# Reading changes in an antibody Fv against the 128up TGS domain

The target is the TGS domain of guanylate binding protein 128up from Drosophila melanogaster.

Target sequence (residues named without a prefix): RLQRIYTKPKGQLPDYNSPVVLHNERTSIEDFCNKLHRSIAKEFKYALVWGSSVKHQPQKVGIEHVLNDEDVVQIVK

Starting Fv and first reference (heavy chain H:, light chain L:, each numbered sequentially): VH: QVQLQESGAGLVKPSETLSLTCGVAGGSIKYSNMSWIRQPPGKGLEWIGEIYRGGSTDYNPSLKSRVTISVDTSKSQFSLKLSSVTAADTAVYYCARYGSSSSVIVAFHYWGQGTLVTVSS VL: DIQMTQSPSILSASVGDRVTITCRASQSIGAFLAWYQQKPGKAPTLVIYDADSLQSGVPSRFSGTESGTEFTLTISSLQPDDFATYYCQQDLEDTITFGQGTKLEIK

A model of the two together, with the target as the first chain:
Amino acid sequence: RLQRIYTKPKGQLPDYNSPVVLHNERTSIEDFCNKLHRSIAKEFKYALVWGSSVKHQPQKVGIEHVLNDEDVVQIVK
Amino acid sequence: QVQLQESGAGLVKPSETLSLTCGVAGGSIKYSNMSWIRQPPGKGLEWIGEIYRGGSTDYNPSLKSRVTISVDTSKSQFSLKLSSVTAADTAVYYCARYGSSSSVIVAFHYWGQGTLVTVSS
Amino acid sequence: DIQMTQSPSILSASVGDRVTITCRASQSIGAFLAWYQQKPGKAPTLVIYDADSLQSGVPSRFSGTESGTEFTLTISSLQPDDFATYYCQQDLEDTITFGQGTKLEIK
């Protein structure tokens, strides 16, 4: 019932040891941002996503994009 | 469904400031990113800049020193100001927006009709 | 800055022809590329996004491909409505650039 989303800092490997855990019903990029810190969604420009929620690796997505389990996300502010 | 409409003066004198607004109808402005793009008569498209939902901006480096893009969410309007204009700034100016119905930000899905601004003394 | 070079600048073709327009990026841009069609006096309209994804409502005779830094727009059987100017556009990072355009004319 839970999704594991991994962060990827710019220029670094993904942090697979500290997943962001989201409920299946609330798995948007906005939900991901709010789980990290409320100000991140406010300063959001776009996200780069690797994983099964996107066709291309990476793909640039908006704040409403729905993530899949084990997606890797880099937030650009 | 989303509709964009550019407006502003069609004639601007050299050295003055070009000022345009883009009205947005038929959709929520809440998650809107907006770009300004121009096209000199008979020439290609040139991206001017973009404003993001949080108010931050990115500008074409060749125009950065002269351009300001801003948003007024209460009026559902975006604005472009381009200072110190010359004849080289004569162009059709478009506002454009990524698809708001798509989870993917890859392309300008919505364009205004464009407005010609002529810089002439 | 990422430069997008289109070729040819002008393409003359007949109805029914298969035509290919090429856009080359000055560096790797992944699939962050779109194609637009523009008719005289009109705003551009989106044809292809993500290098190879067909925009809704665009005829299936249009297709996009990518190979390294080379991107193509192909029209498999040219129709009268397809005579227009075509632009590619990259959006890899914080800046956006367009190719210089390809004018597709009736022969």
């Amino acid at each position: 019932r839970l999704q594991r989303i991994y962060t990827k800092p710019k220029g670094q490997l993904p942090d697979y040891n500290s997943p962001v855990v989201l409920h299946n019903e609330r798995t948007s990029i906005e939900d991901f941002c709010n789980k990290l810190h409320r100000s991140i969604a406010k300063e959001f420009k776009y996200a780069l996503v690797w994983g099964s929620s996107v066709k291309h690796q990476p793909q640039k997505v908006g704040i409403e994009h729905v993530l899949n389990d084990e997606d890797v996300v880099q937030i650009v502010k | 469904q989303v509709q964009l409409q550019e407006s502003g003066a069609g004639l601007v004198k050299p050295s003055e400031t070009l000022s345009l607004t883009c009205g947005v109808a038929g959709g929520s402005i809440k998650y809107s990113n907006m770009s300004w793009i121009r096209q000199p008569p008979g020439k290609g498209l040139e991206w001017i800049g973009e404003i993001y939902r949080g108010g931050s901006t990115d500008y074409n480096p060749s125009l950065k020193s002269r351009v300001t893009i801003s948003v007024d969410t209460s009026k559902s309007q975006f604005s472009l100001k381009l200072s110190s204009v010359t004849a080289a700034d004569t162009a059709v100016y478009y506002c454009a927006r990524y698809g708001s119905s798509s989870s993917v930000i890859v392309a300008f899905h919505y364009w205004g009709q464009g407005t010609l601004v002529t810089v002439s003394s | 800055d990422i430069q997008m070079t289109q070729s040819p600048s002008i393409l003359s073709a007949s109805v029914g022809d298969r035509v290919t327009i090429t856009c080359r990026a000055s560096q790797s841009i992944g699939a962050f590329l779109a194609w637009y069609q523009q008719k005289p006096g009109k705003a551009p309209t989106l044809v292809i996004y993500d290098a190879d994804s067909l925009q809704s409502g665009v005829p299936s005779r249009f297709s996009g491909t990518e190979s390294g830094t080379e991107f193509t727009l192909t029209i498999s059987s040219l129709q009268p409505d397809d005579f227009a100017t075509y632009y590619c556009q990259q959006d890899l990072e914080d800046t956006i650039t367009f190719g210089q355009g390809t004018k597709l004319e009736i022969k």

All structures and binding outcomes here are computed predictions, not measurements.

## Trial 1

Does H:R53Y/L:F32M cost us anything in binding to the target?

Prediction: No cost; binding holds, and the reference stays.

H:Tyr53 keeps the arginine's packing on Ile63 but loses its hydrogen bond to the Ala41 backbone. L:Met32 retains only Pro58, where phenylalanine also covers Leu48 and Lys60. New heavy-chain packing on Lys45 and Tyr46 may compensate.

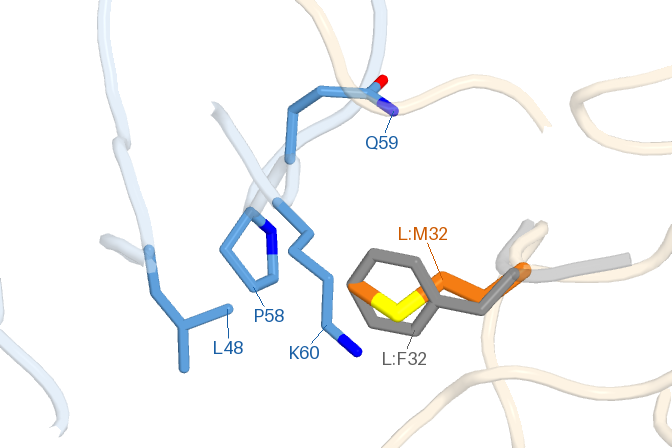
L:F32M beside Leu48, Pro58, Gln59 and Lys60, with the old side chain gray, the new one orange and target residues blue. Here and below, any dashes link polar atoms that lie close in one sampled model; some don't hold up in repeat predictions, and the text doesn't count them.

## Trial 2

Does binding get worse or better with H:K30R/L:A31N/L:D52S?

Prediction: Most likely neither, so the reference is kept.

L:Asn31 hydrogen-bonds to His56, which alanine only rests against, while L:Ser52 gives up the aspartate's salt bridge to Lys55. The polar gain and loss may offset each other. Neither H:Lys30 nor H:Arg30 makes steady contact.

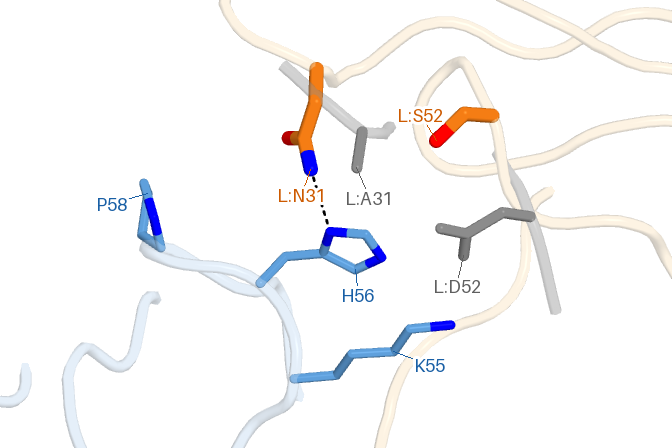
L:A31N/L:D52S with Lys55, His56 and Pro58.

## Trial 3

Would you expect H:Y31K/H:V104W to loosen this binder's hold?

Prediction: No, the hold is about unchanged, and neither change is kept.

H:Lys31 forms a salt bridge with Glu64 where tyrosine has no steady partner, and H:Trp104 lies against Gln59 as valine does. However, Lys60 loses its backbone hydrogen bond with H:Ile105 and its salt bridge with L:Asp91, possibly cancelling any benefit.

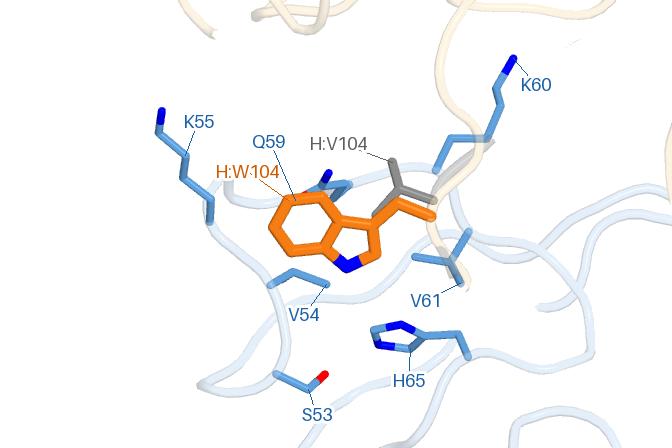
H:V104W with nearby target residues, including Gln59, Lys60 and Val61.

## Trial 4

Is H:D58Q/H:V104L/L:D94E a gain, a loss, or neutral for binding?

Prediction: Neutral. The reference stands.

Uncharged H:Gln58 drops the salt bridge to Lys45, H:Leu104 still meets Gln59, and L:Glu94, like the aspartate, only grazes the target. A new hydrogen bond from H:Asn33 to the Lys45 backbone may help cover the loss.

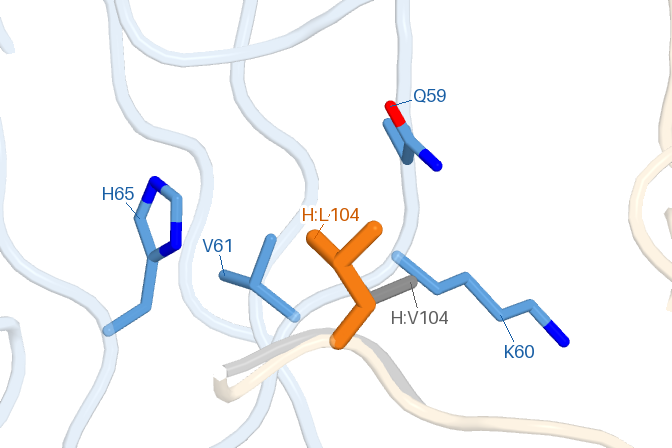
H:V104L with Gln59, Lys60, Val61 and His65.

## Trial 5

Which word fits binding by H:R53Y/H:G54T: stronger or weaker?

Prediction: Stronger. This variant becomes the reference.

H:Tyr53 trades the arginine's hydrogen bond to Ala41 for packing on Phe44, keeping Ile63. Where glycine only brushes Lys42, H:Thr54 packs against Lys42 and Phe44 and hydrogen-bonds to the Phe44 backbone. Fuller coverage of this largely nonpolar patch probably helps, though neither change can be credited alone.

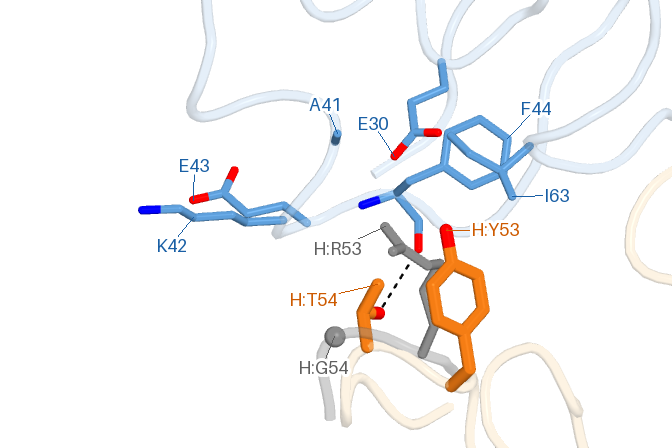
H:R53Y/H:G54T with target residues including Ala41, Lys42, Phe44 and Ile63.

## Trial 6

Does H:Y31R/L:L92W cost any binding?

Prediction: No cost; binding holds, and the reference remains.

In the reference, H:Tyr31 now rests on Ile63 and Glu64. Arginine exchanges that packing for a salt bridge with Glu30, apparently an even trade. L:Trp92, despite its bulk, hardly reaches the target, much like leucine.

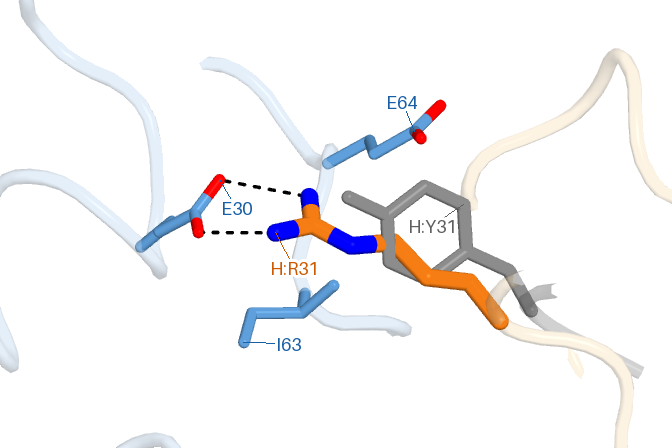
H:Y31R with Glu30, Ile63 and Glu64.

## Trial 7

Can you tell whether binding gets worse or better with H:V104S/L:A31K/L:E93D?

Prediction: Worse, most likely. The variant is set aside.

H:Ser104 hydrogen-bonds to Gln59, where the reference's valine has no steady contact. L:Lys31 keeps alanine's contact with His56, and L:Asp93 remains marginal. The cost may lie elsewhere: hydrogen bonds from H:Thr54 and H:Ser103 to the Phe44 and Gly62 backbones disappear, although others form.

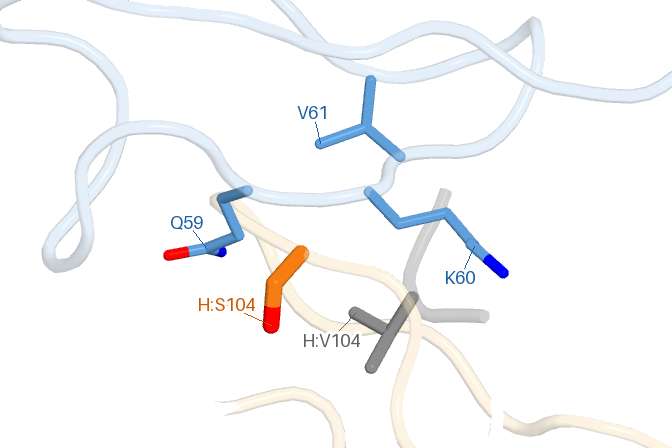
H:V104S with Gln59, Lys60 and Val61.

## Trial 8

Would you expect H:Y53S/L:F32M to loosen the hold on the target?

Prediction: Yes, it loosens. The reference is retained.

Small H:Ser53 loses the tyrosine's contacts with Phe44 and Ile63. L:Met32 keeps Gln59 and Lys60 but lets go of Pro58. Removing two aromatic rings together plausibly thins the packing too much, but their separate costs are unresolved.

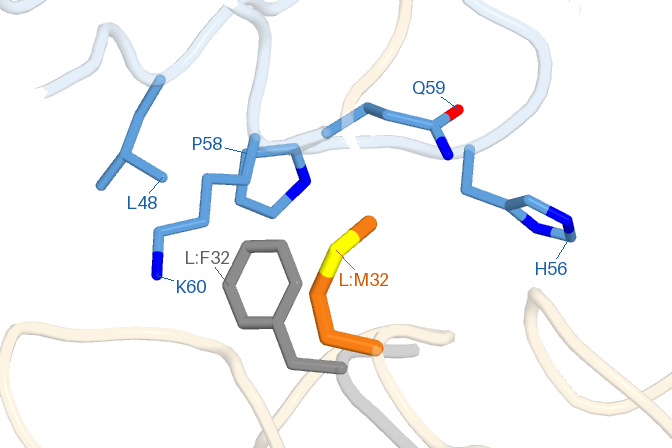
L:F32M with Leu48, His56, Pro58, Gln59 and Lys60.

## Trial 9

How would you label H:S102L/L:D94W for binding: gain, loss, or neutral?

Prediction: Loss. Neither change is carried forward.

In the reference, H:Ser102 hydrogen-bonds to Glu64 and L:Asp94 to Tyr46. Their bulky replacements lose both bonds and merely skim His65 and Tyr46, respectively. The pair seems to surrender polar contacts without earning hydrophobic packing in return.

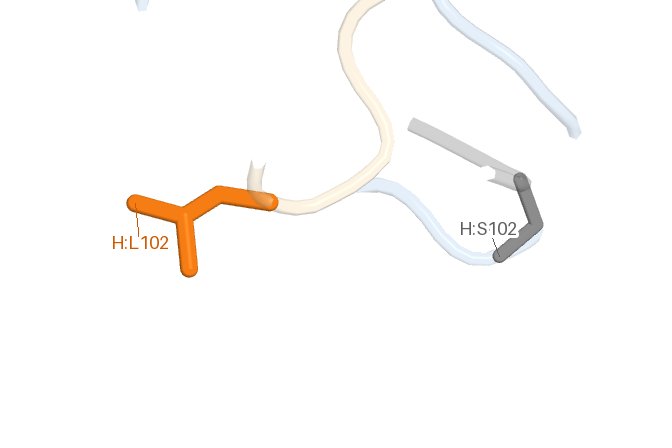
H:S102L, with the old binder laid onto the new pose and no target residue close enough to draw.

## Trial 10

Is binding stronger or weaker with H:V104S/L:G30Y/L:A31K?

Prediction: Stronger. All three changes enter the reference.

L:Tyr30 lies against Pro58, where glycine offers no steady contact. L:Lys31 stays on His56, and H:Ser104, like valine, contributes little contact. Trial 7 shares these last two changes and loses the same backbone bonds, so the difference points to adding L:Tyr30, retaining L:Glu93, or both. Aromatic rings generally pack well on proline.

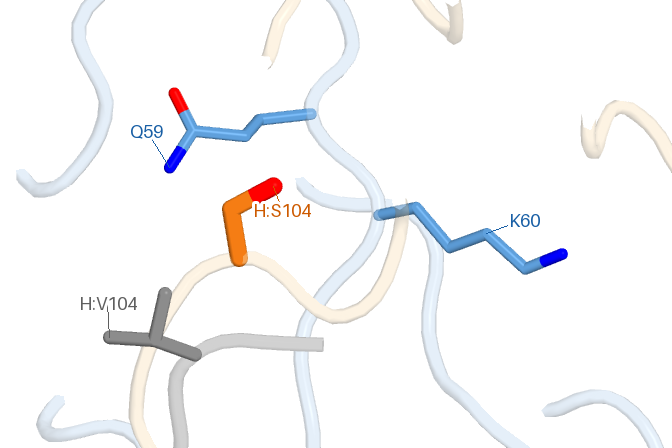
H:V104S with Gln59 and Lys60.

## Trial 11

Does H:Y98K/L:E93D cost us anything in binding?

Prediction: No, it gains binding and becomes the reference.

Neither H:Tyr98 nor H:Lys98 steadily touches the target. L:Asp93 loses the glutamate's backbone hydrogen bond to Lys60, and H:Ser102 stops packing against Glu64. The contacts do not explain this gain.

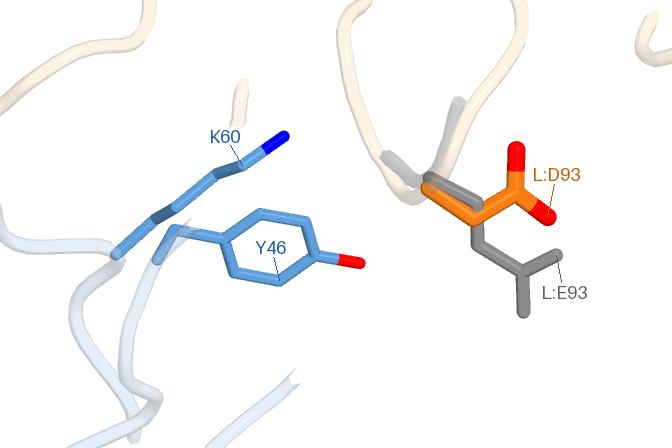
L:E93D with Tyr46 and Lys60.

## Trial 12

Does binding get worse or better with H:S101G/H:S102G/L:F32M?

Prediction: Most likely neither. The reference stays.

The two serines make little contact, whereas the glycines form backbone hydrogen bonds, H:Gly101 with Glu64 and His65, and H:Gly102 with Gly62. Added flexibility may let the loop settle closer. That could balance L:Met32, which keeps Lys60 but loses Leu48, Pro58 and Gln59.

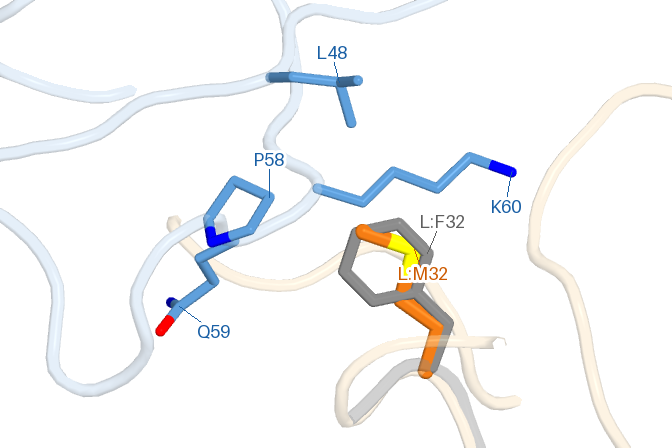
L:F32M with Leu48, Pro58, Gln59 and Lys60.

## Trial 13

Would you expect H:S102K/L:D93Y to loosen the binder's hold?

Prediction: No, the hold is much the same, and the reference is kept.

Both positions start with little or no contact. H:Lys102 gains a backbone hydrogen bond to His65, and L:Tyr93 one to Lys60. Neither large side chain adds packing or a salt bridge, which may be why little changes.

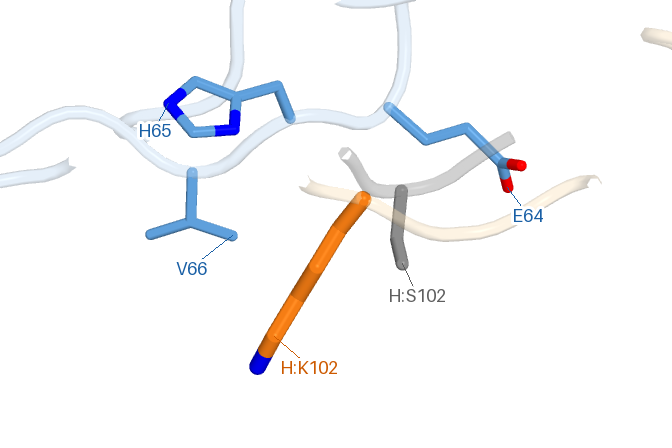
H:S102K with Glu64, His65 and Val66.

## Trial 14

Is H:S101G/L:D52T a gain, a loss, or neutral for binding?

Prediction: Neutral. Neither change is adopted.

H:Gly101 makes a backbone hydrogen bond to Glu64, which serine only brushes. L:Thr52 loses the aspartate's salt bridge to Lys55 and hydrogen bond to His56. As in trial 2, that salt bridge appears dispensable, at least when another polar contact forms.

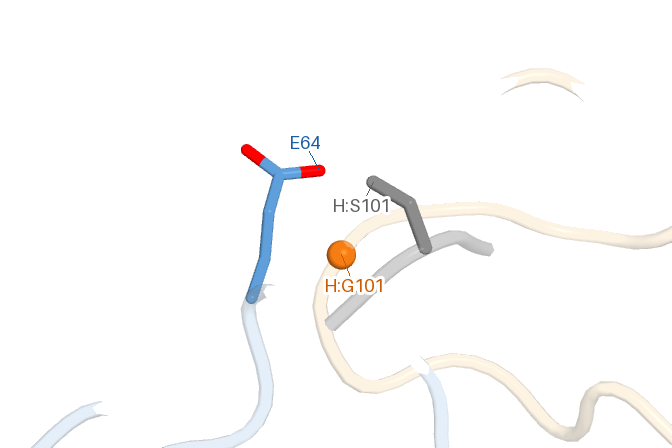
H:S101G with Glu64.

## Trial 15

Which word fits binding by H:Y53S/H:S102G: stronger or weaker?

Prediction: Neither; about equal. The reference stands.

H:Ser53 again gives up Phe44 and Ile63. This time H:Thr54 regains its packing and hydrogen bond with Phe44, while H:Gly102 adds a backbone bond with Gly62 that serine lacks. These may make up for the missing ring.

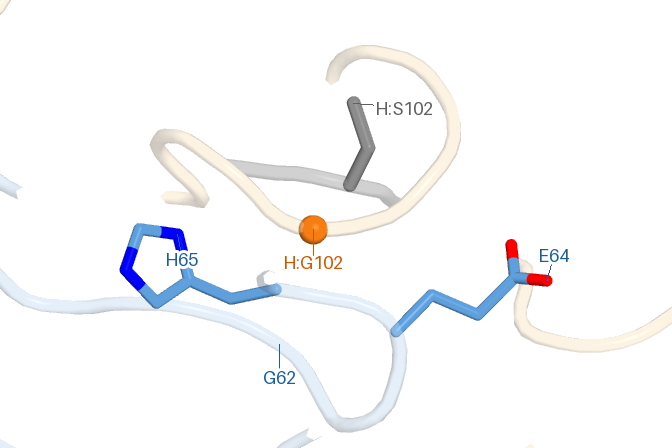
H:S102G with Gly62, Glu64 and His65.

## What the target wants from a binder

The best design overall comes from trial 11 and is predicted to bind far better than the start. It carries H:R53Y/H:G54T/H:Y98K/H:V104S/L:G30Y/L:A31K/L:E93D.

Its sequence: VH: QVQLQESGAGLVKPSETLSLTCGVAGGSIKYSNMSWIRQPPGKGLEWIGEIYYTGSTDYNPSLKSRVTISVDTSKSQFSLKLSSVTAADTAVYYCARKGSSSSSIVAFHYWGQGTLVTVSS VL: DIQMTQSPSILSASVGDRVTITCRASQSIYKFLAWYQQKPGKAPTLVIYDADSLQSGVPSRFSGTESGTEFTLTISSLQPDDFATYYCQQDLDDTITFGQGTKLEIK

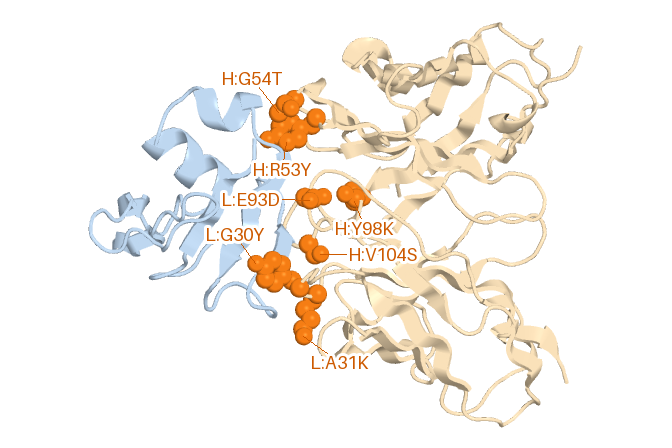
The whole final complex, with the target pale blue, the binder pale orange and side chains that differ from the start as orange spheres.

The predictions favor aromatic cover on two patches. H:Tyr53 lies on Phe44 and Ile63, flanked by H:Tyr31 and by H:Thr54 on Lys42. L:Tyr30 and L:Phe32 share Pro58, with the phenylalanine extending to Leu48, Gln59 and Lys60.

Between these patches, the favored design puts hydrophobic H:Ile105 and H:Val106 against Lys60, while H:Ile105 and H:Ser103 pair with the backbone of Lys60 and Gly62. Acidic H:Asp58, L:Asp52 and L:Asp91 meet Lys45, Lys55 and Lys60, respectively, although each salt bridge is absent in some variant predicted to bind about as well as its reference.

The predictions disfavor removing the H:Tyr53 and L:Phe32 rings together, or putting bulky hydrophobic residues at both H:Ser102 and L:Asp94. They also favor judging changes in combination: the three that lower predicted binding in trial 7 all appear in the best design.